Side-chain recognition between a minibinder and a Pseudovibrio thioesterase domain

The target is a thioesterase domain-containing protein from Pseudovibrio, and the binder is a 63-residue miniprotein. All structures and outcomes here are computed predictions, and none has been measured in a laboratory.

Target sequence: MDVKVMSGLEFLKAMQKAGNRPPMAETMNVDIDCIEDGLVRFKCIPTNDHLNPGGTVHGGYAATALDSVLSLAVQTKLKDAFSFRGTSELNVKFIRPIKVGQVLYAEGRVVSMTRQTGISAGEILDEDGKIFAYASGTVMIKPES

Starting design: MRIFVEPLPDGFRLRVELDDGESADDVLEYLKTFFRNMFRATVRKTGRDGDTIHARVRFQRSQ

Predicted complex (target, then binder):
Amino acid sequence: MDVKVMSGLEFLKAMQKAGNRPPMAETMNVDIDCIEDGLVRFKCIPTNDHLNPGGTVHGGYAATALDSVLSLAVQTKLKDAFSFRGTSELNVKFIRPIKVGQVLYAEGRVVSMTRQTGISAGEILDEDGKIFAYASGTVMIKPES
Amino acid sequence: MRIFVEPLPDGFRLRVELDDGESADDVLEYLKTFFRNMFRATVRKTGRDGDTIHARVRFQRSQ
Repeated sequence: MDVKVMSGLEFLKAMQKAGNRPPMAETMNVDIDCIEDGLVRFKCIPTNDHLNPGGTVHGGYAATALDSVLSLAVQTKLKDAFSFRGTSELNVKFIRPIKVGQVLYAEGRVVSMTRQTGISAGEILDEDGKIFAYASGTVMIKPES
Repeated sequence: MRIFVEPLPDGFRLRVELDDGESADDVLEYLKTFFRNMFRATVRKTGRDGDTIHARVRFQRSQ
């Protein structure tokens, strides 16, 4: 049976099916909620280990979750999973403070694909749809024919 | 590099075609890092035929 070049979408779905939790996902206490063509969403539940000294969840937690879903959304658009290179720019607006134990959803979606980049945007929402953070970003890719 | 993937129940089998100038050792280290961090998986080279590397990726269960 011939092996094939795996698309980014197929690759991420294989990760989800395998049930293995990447080390960073374990550290951040996030899990895949949804993977679709051009869209990735994480379920996020911050812990005490993610606090800043002031007792709210560190802005870096939100930035990390958003970077992940924005970049993986671009991954889902790639014909070759290994054309992915990484985030070159991430712009985050912190809108509301996040607290330990909140059930949050970070969702990233592709805005535009060019030959060498993917542009994506997303937000962190709670279960009621209240927005806590917003981001946009540029993801570098290896050009695909 | 170009990577061809065969999904298996506990991982992947890879056939990796090296581009001109790519080091087999460098590519293998990249794959080991990539799969460890993406899947919590290990990568072992299983063979080489010219500019083609064969490798086995195995998922590790988090327990």

The starting design lays its first strand along the target's N-terminal segment, V3 to M6, with a backbone hydrogen bond between binder V5 and target K4. Binder F34, F35 and M38, on the first helix, and F39, just beyond it, gather around target F11, with M15 and F82 on either side. Binder R40 forms a salt bridge with target E26, while binder F59 and Q60 lie against target N20. Each mutant is made from, and compared with, the current lead, which at first is this design.

1. The mutant combines F12->Y and D19->P. Binder F12, on the second strand, rests on target M6 and A14, while binder D19, in a loop, grazes target K142. The pair is predicted to be harmful and is not kept. No reliable bound arrangement emerges. A hydroxyl may be unwelcome among nonpolar neighbours, or proline may distort the loop.

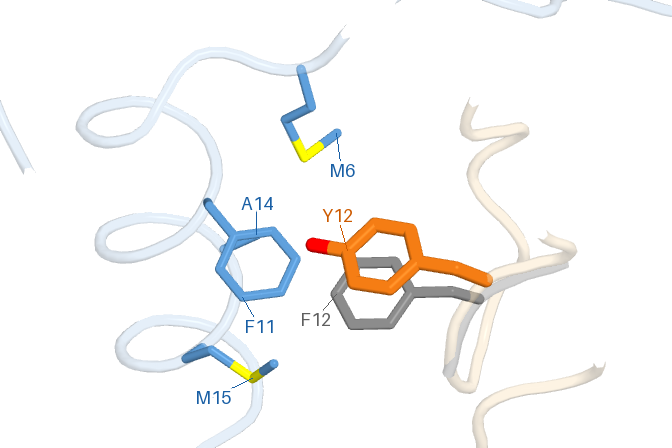
F12->Y is shown with target M6, F11, A14 and M15, with the old side chain in gray, the new one in orange and target residues in blue. Each close-up shows one of several predicted models, with close polar atoms joined by dashes; the discussion ignores those that don't recur across predictions.

2. The substitutions are E6->K and F59->Y. Binder E6, on the first strand, touches target V3, and binder F59, on the fourth, lies against target A18 and N20. Predicted binding is greatly improved, and this mutant becomes the current lead. K6 keeps the V3 contact, reaches target M1 and hydrogen-bonds to its backbone, while Y59 retains the old ring's partners. Lysine can donate a hydrogen bond where glutamate cannot, and tyrosine may suit a partly polar edge, but their contributions are not separated.

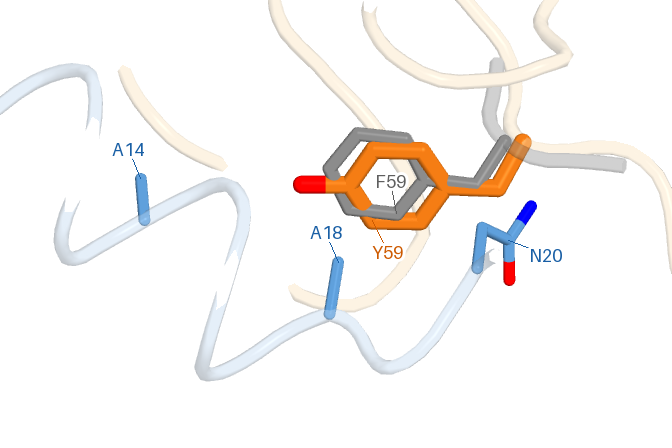
F59->Y is shown beside target A14, A18 and N20.

3. This mutant carries R2->E, R13->P and R40->K. Binder R2 and R13 only brush target V5 and V3, respectively. Binder R40 hydrogen-bonds to target N20 and the R21 backbone, leans on P23 and pairs with E26. The set is predicted to be very harmful and is dropped. The complex cannot be modelled with confidence. Lysine keeps the charge but lacks arginine's broad hydrogen-bonding group, and proline within a strand could independently upset the fold.

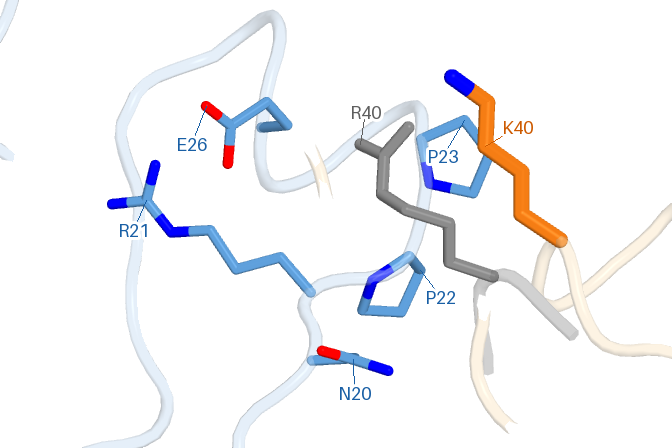
R40->K is shown with target N20, R21, P22, P23 and E26.

4. Here V5->A accompanies F35->L and F39->L. Binder V5 pairs its backbone with target K4, and binder F35 touches target F11 and F82. Binder F39 contacts target F11 and M15 and hydrogen-bonds through its backbone to N20. Predicted binding is sharply reduced, so the lead stands. With no dependable model to inspect, one possible explanation is that removing two rings leaves target F11 poorly enclosed.

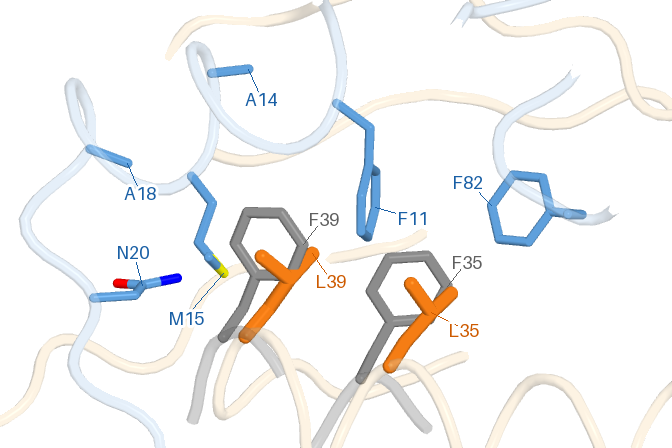
F39->L and F35->L are shown among target F11, A14, M15, A18, N20 and F82.

5. Glutamine enters at two positions, V5->Q and F39->Q. Binder V5 sits in the strand pairing with target K4, and binder F39 lies on target F11 and M15. The combination is predicted to be strongly harmful and is set aside. Its placement on the target is uncertain. An amide at position 39 would probably shed water without finding hydrogen-bond partners, although the longer side chain at position 5 may also interfere.

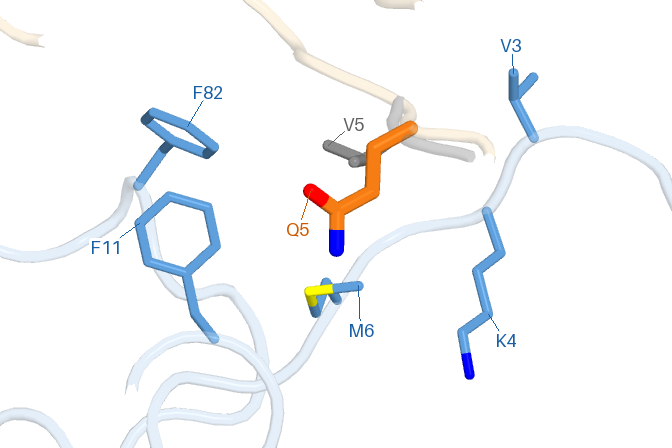
V5->Q, overlaid on the lead's pose, is shown with target V3, K4, M6, F11 and F82.

6. The mutant pairs I3->T with R40->Q. Binder I3 leans on target F82, and binder R40 spans target N20, R21, P23 and E26. Predicted binding is much reduced, and neither substitution is retained. No convincing complex is found. Threonine offers an aromatic ring less nonpolar surface, and neutral glutamine cannot form the salt bridge, so either loss could be responsible.

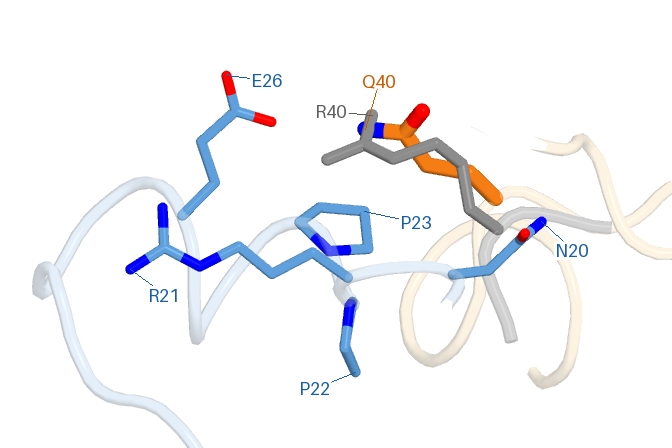
R40->Q, overlaid on the lead's pose, is shown near target N20 through P23 and E26.

7. M38->L is made alone, at a binder helix position that touches target F11 and M15. It is predicted to be very harmful, and methionine stays. Leucine still touches both residues, so the contacts do not explain the result. Perhaps the flexible, unbranched methionine fits a space that branched leucine fills awkwardly, despite their similar size and nonpolar character.

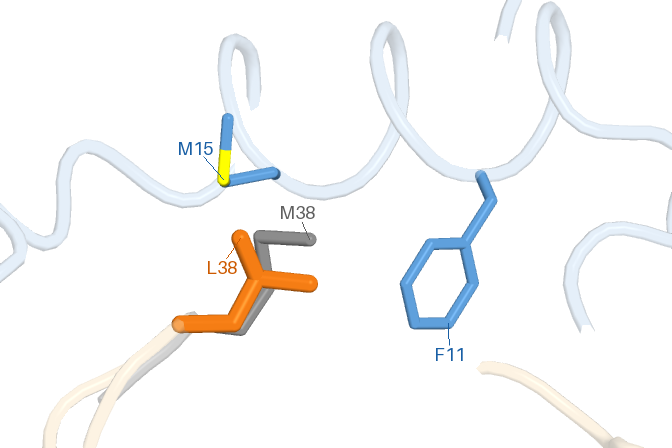
M38->L is shown against target F11 and M15.

8. Three substitutions fall on the first strand: R2->K, F4->Y and K6->L. Binder R2 grazes target V5, binder F4 covers target V3, K4 and V5, and binder K6 touches target V3 and M1, hydrogen-bonding to the latter's backbone. Together they are predicted to be harmless, with no clear gain, and the lead is not replaced. K2 forms a salt bridge with target D80, Y4 keeps the ring's contacts, and L6 lies along target M1, D2 and V3 without the hydrogen bond. Binder F12 also picks up target M6. These positions may be tolerant, or gains and losses may cancel.

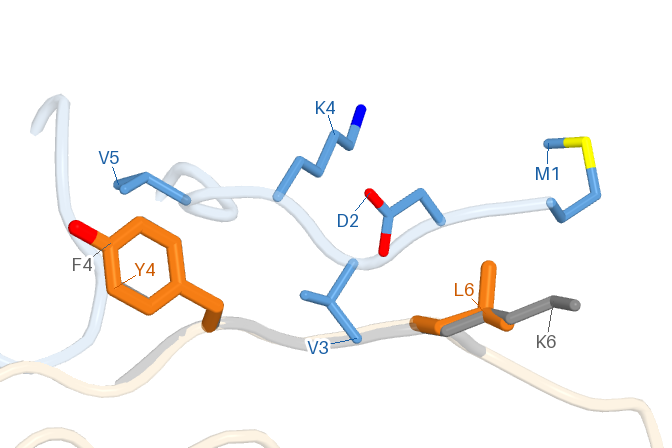
F4->Y and K6->L are shown along target M1 through V5.

9. V5->T is combined with M38->Q. Binder V5 makes the backbone link to target K4, and binder M38 rests on target F11 and M15. Predicted binding is severely reduced, and the mutant is discarded. It yields no trustworthy pose. Threonine is close to valine in shape, so suspicion falls mainly on the polar amide at position 38, which already appears sensitive in mutant 7.

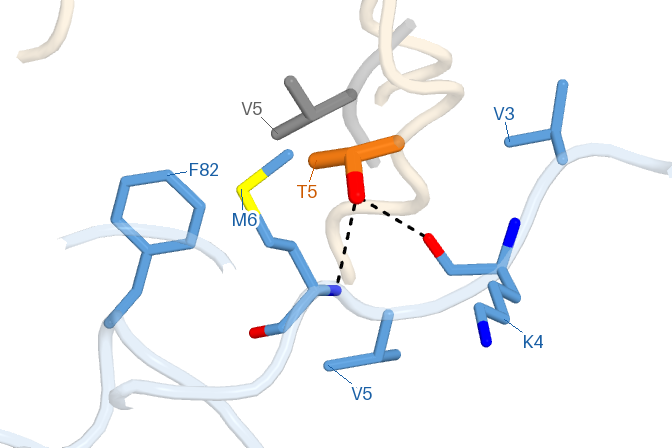
V5->T is shown with target V3 through M6 and F82.

10. F35->L is now made on its own, replacing the binder ring that touches target F11 and F82. The substitution is predicted to be highly harmful, so F35 remains. The binder no longer settles into a credible position. Leucine probably cannot supply the broad, flat surface that these two target rings call for. This substitution alone could account for the outcome of mutant 4.

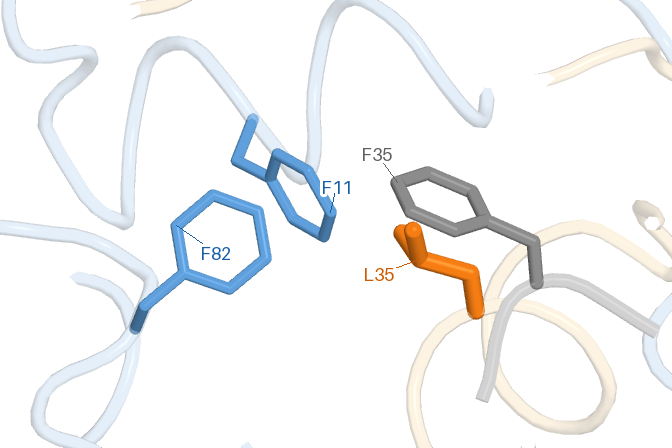
F35->L is shown with target F11 and F82.

11. The substitutions M38->Q and R40->S affect neighbouring parts of the interface. Binder M38 contacts target F11 and M15, while binder R40 reaches across target P23 to E26. Predicted binding is greatly reduced, and both original residues are kept. No firm binding geometry is obtained. Glutamine would add polarity to a nonpolar cluster, and serine is too short and uncharged to replace arginine, but the two effects cannot be told apart.

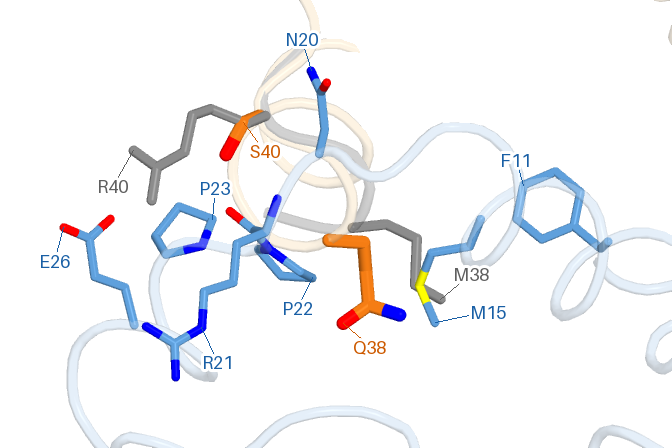
R40->S and M38->Q, overlaid on the lead's pose, are shown with target F11, M15, N20 through P23 and E26.

12. This mutant contains R2->W, F12->L and Y59->E. Binder R2 skims target V5, binder F12 touches target F11 and A14 in the current lead, and binder Y59 covers target A18 and N20. The trio is predicted to be very harmful and goes no further. The modelled complex is too uncertain to interpret. Losing two aromatic contacts, one of them to a charged group beside A18, is a plausible cause, though the bulky tryptophan may contribute.

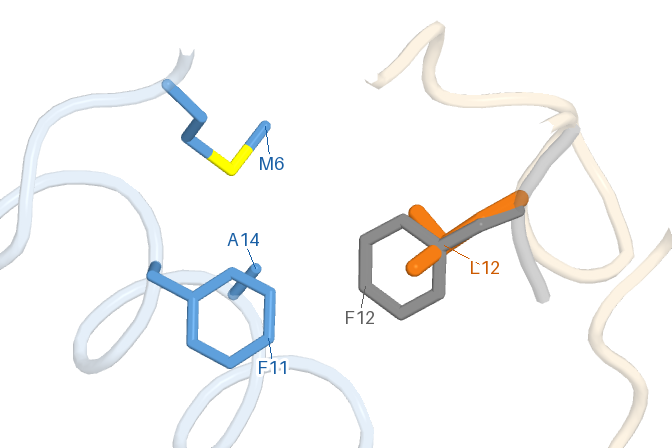
F12->L, overlaid on the lead's pose, is shown with target M6, F11 and A14.

13. V5->A is made alone, at the binder position whose backbone pairs with target K4. It is predicted to be helpful, and the mutant becomes the current lead. The hydrogen bond persists, and both binder A5 and F12 now touch target M6. A smaller side chain may let the strands settle closer together. The result also suggests that mutant 4 suffers from its other substitutions.

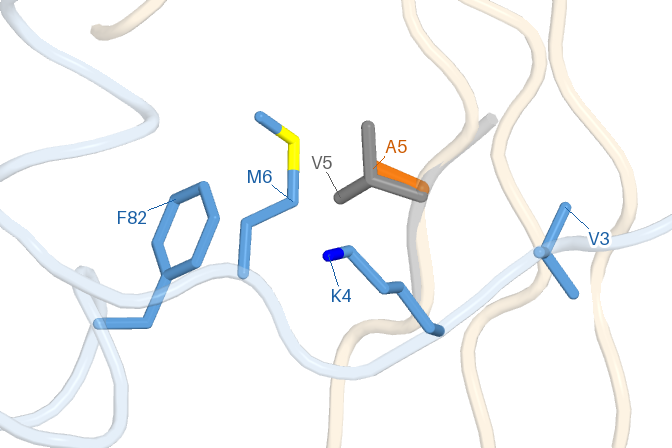
V5->A is shown with target V3, K4, M6 and F82.

14. The mutant brings together F34->V, F39->L and R61->Y. Binder F34 lies on target F11 and F82, binder F39 on target F11 and M15, and binder R61 just reaches target N20. Predicted binding is markedly reduced, and the lead stays in place. No well-defined complex results. Valine is much smaller than phenylalanine and less suited to a helix, and branched leucine may fit poorly at position 39, but no substitution is isolated.

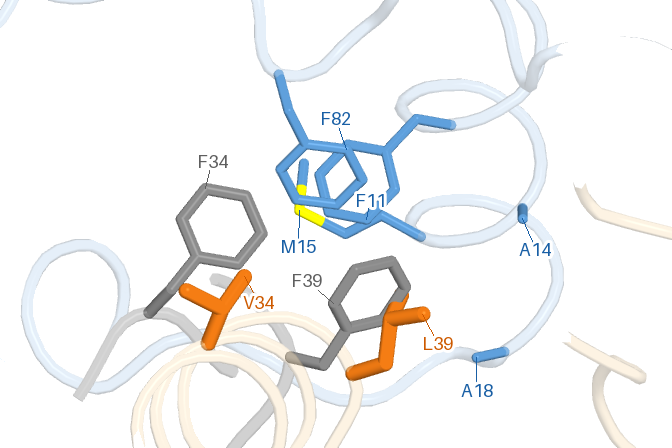
F39->L and F34->V are shown among target F11, A14, M15, A18 and F82.

15. P7->A is joined by F34->Y and F39->M. Binder P7, on the first strand, rests on target M6. Binder F34 touches target F11 and F82, and binder F39 touches target F11 and M15. The set is predicted to be very helpful, and all three substitutions enter the current lead. A7 only grazes target M6 and A14, while Y34 and M39 keep their predecessors' partners, including the backbone bond from position 39 to target N20. The contacts therefore leave the gain unexplained. Methionine may mould itself better to the cluster, tyrosine preserves a ring, and alanine may relax the strand, but the credit belongs to the group.

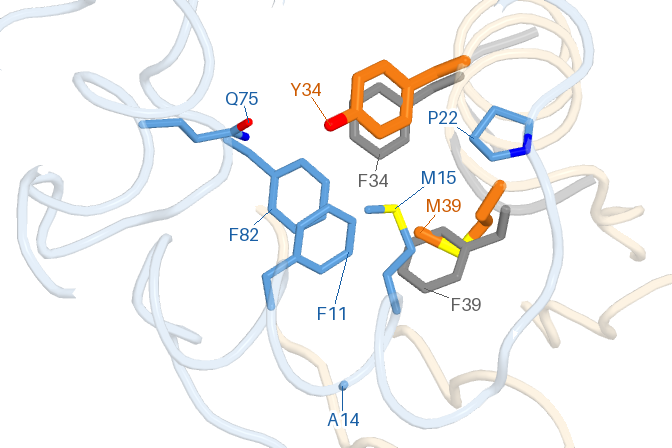
F39->M and F34->Y are shown with target F11, A14, M15, P22, Q75 and F82.

16. Q60->E alters a binder loop residue whose backbone hydrogen-bonds to target N20. Predicted binding is essentially unchanged, and the lead keeps Q60. Glutamate makes the same bond, which probably explains the tolerance, since a main-chain interaction depends little on the attached side chain.

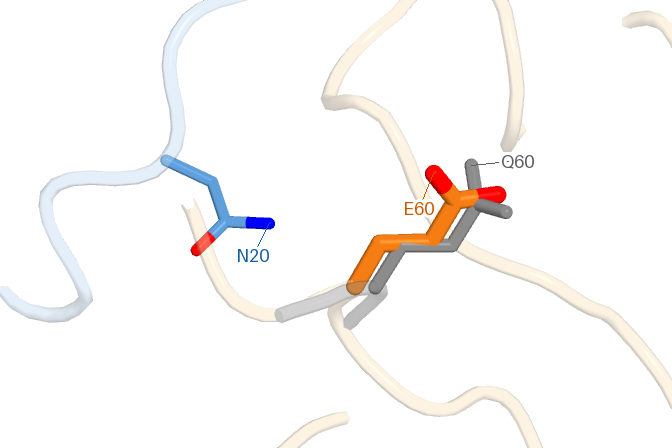
Q60->E is shown beside target N20.

The best design overall is mutant 15, which carries V5->A, E6->K, P7->A, F34->Y, F39->M and F59->Y. Its interface is modelled with confidence, and its predicted binding is far better than that of the starting design.

Final design: MRIFAKALPDGFRLRVELDDGESADDVLEYLKTYFRNMMRATVRKTGRDGDTIHARVRYQRSQ

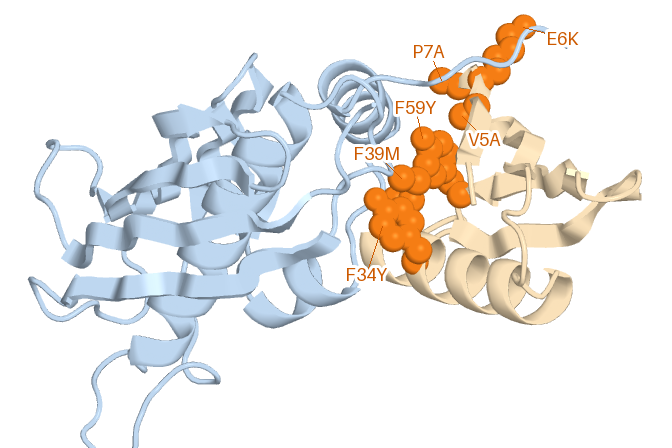
The final complex is shown with the target in pale blue, the binder in pale orange and the side chains that differ from the start as orange spheres.

The predictions favor a closely fitted, largely nonpolar cluster around target F11, M15 and F82. It is built from aromatic rings at binder positions 34 and 35 and flexible methionines at 38 and 39, flanked by I3 and F12. The evidence is most direct for F35 and M38, where leucine alone is predicted to be very harmful. Along the target's N-terminal segment, the models favor backbone pairing with K4, a small alanine at binder position 5 and a ring at 4. Binder K6 and A7 belong to favorable combinations, although position 6 also accepts leucine in one mutant.

At the polar edge, the predictions favor keeping binder R40 opposite target E26 and a ring, here tyrosine, at binder position 59 over target A18 and N20. Binder position 60 acts through its backbone and takes glutamine or glutamate. Beyond leucine at 35 or 38, the changes to avoid are polar or small branched side chains in the central cluster, replacement of R40 and new prolines, though these cautions rest on mutants with several substitutions.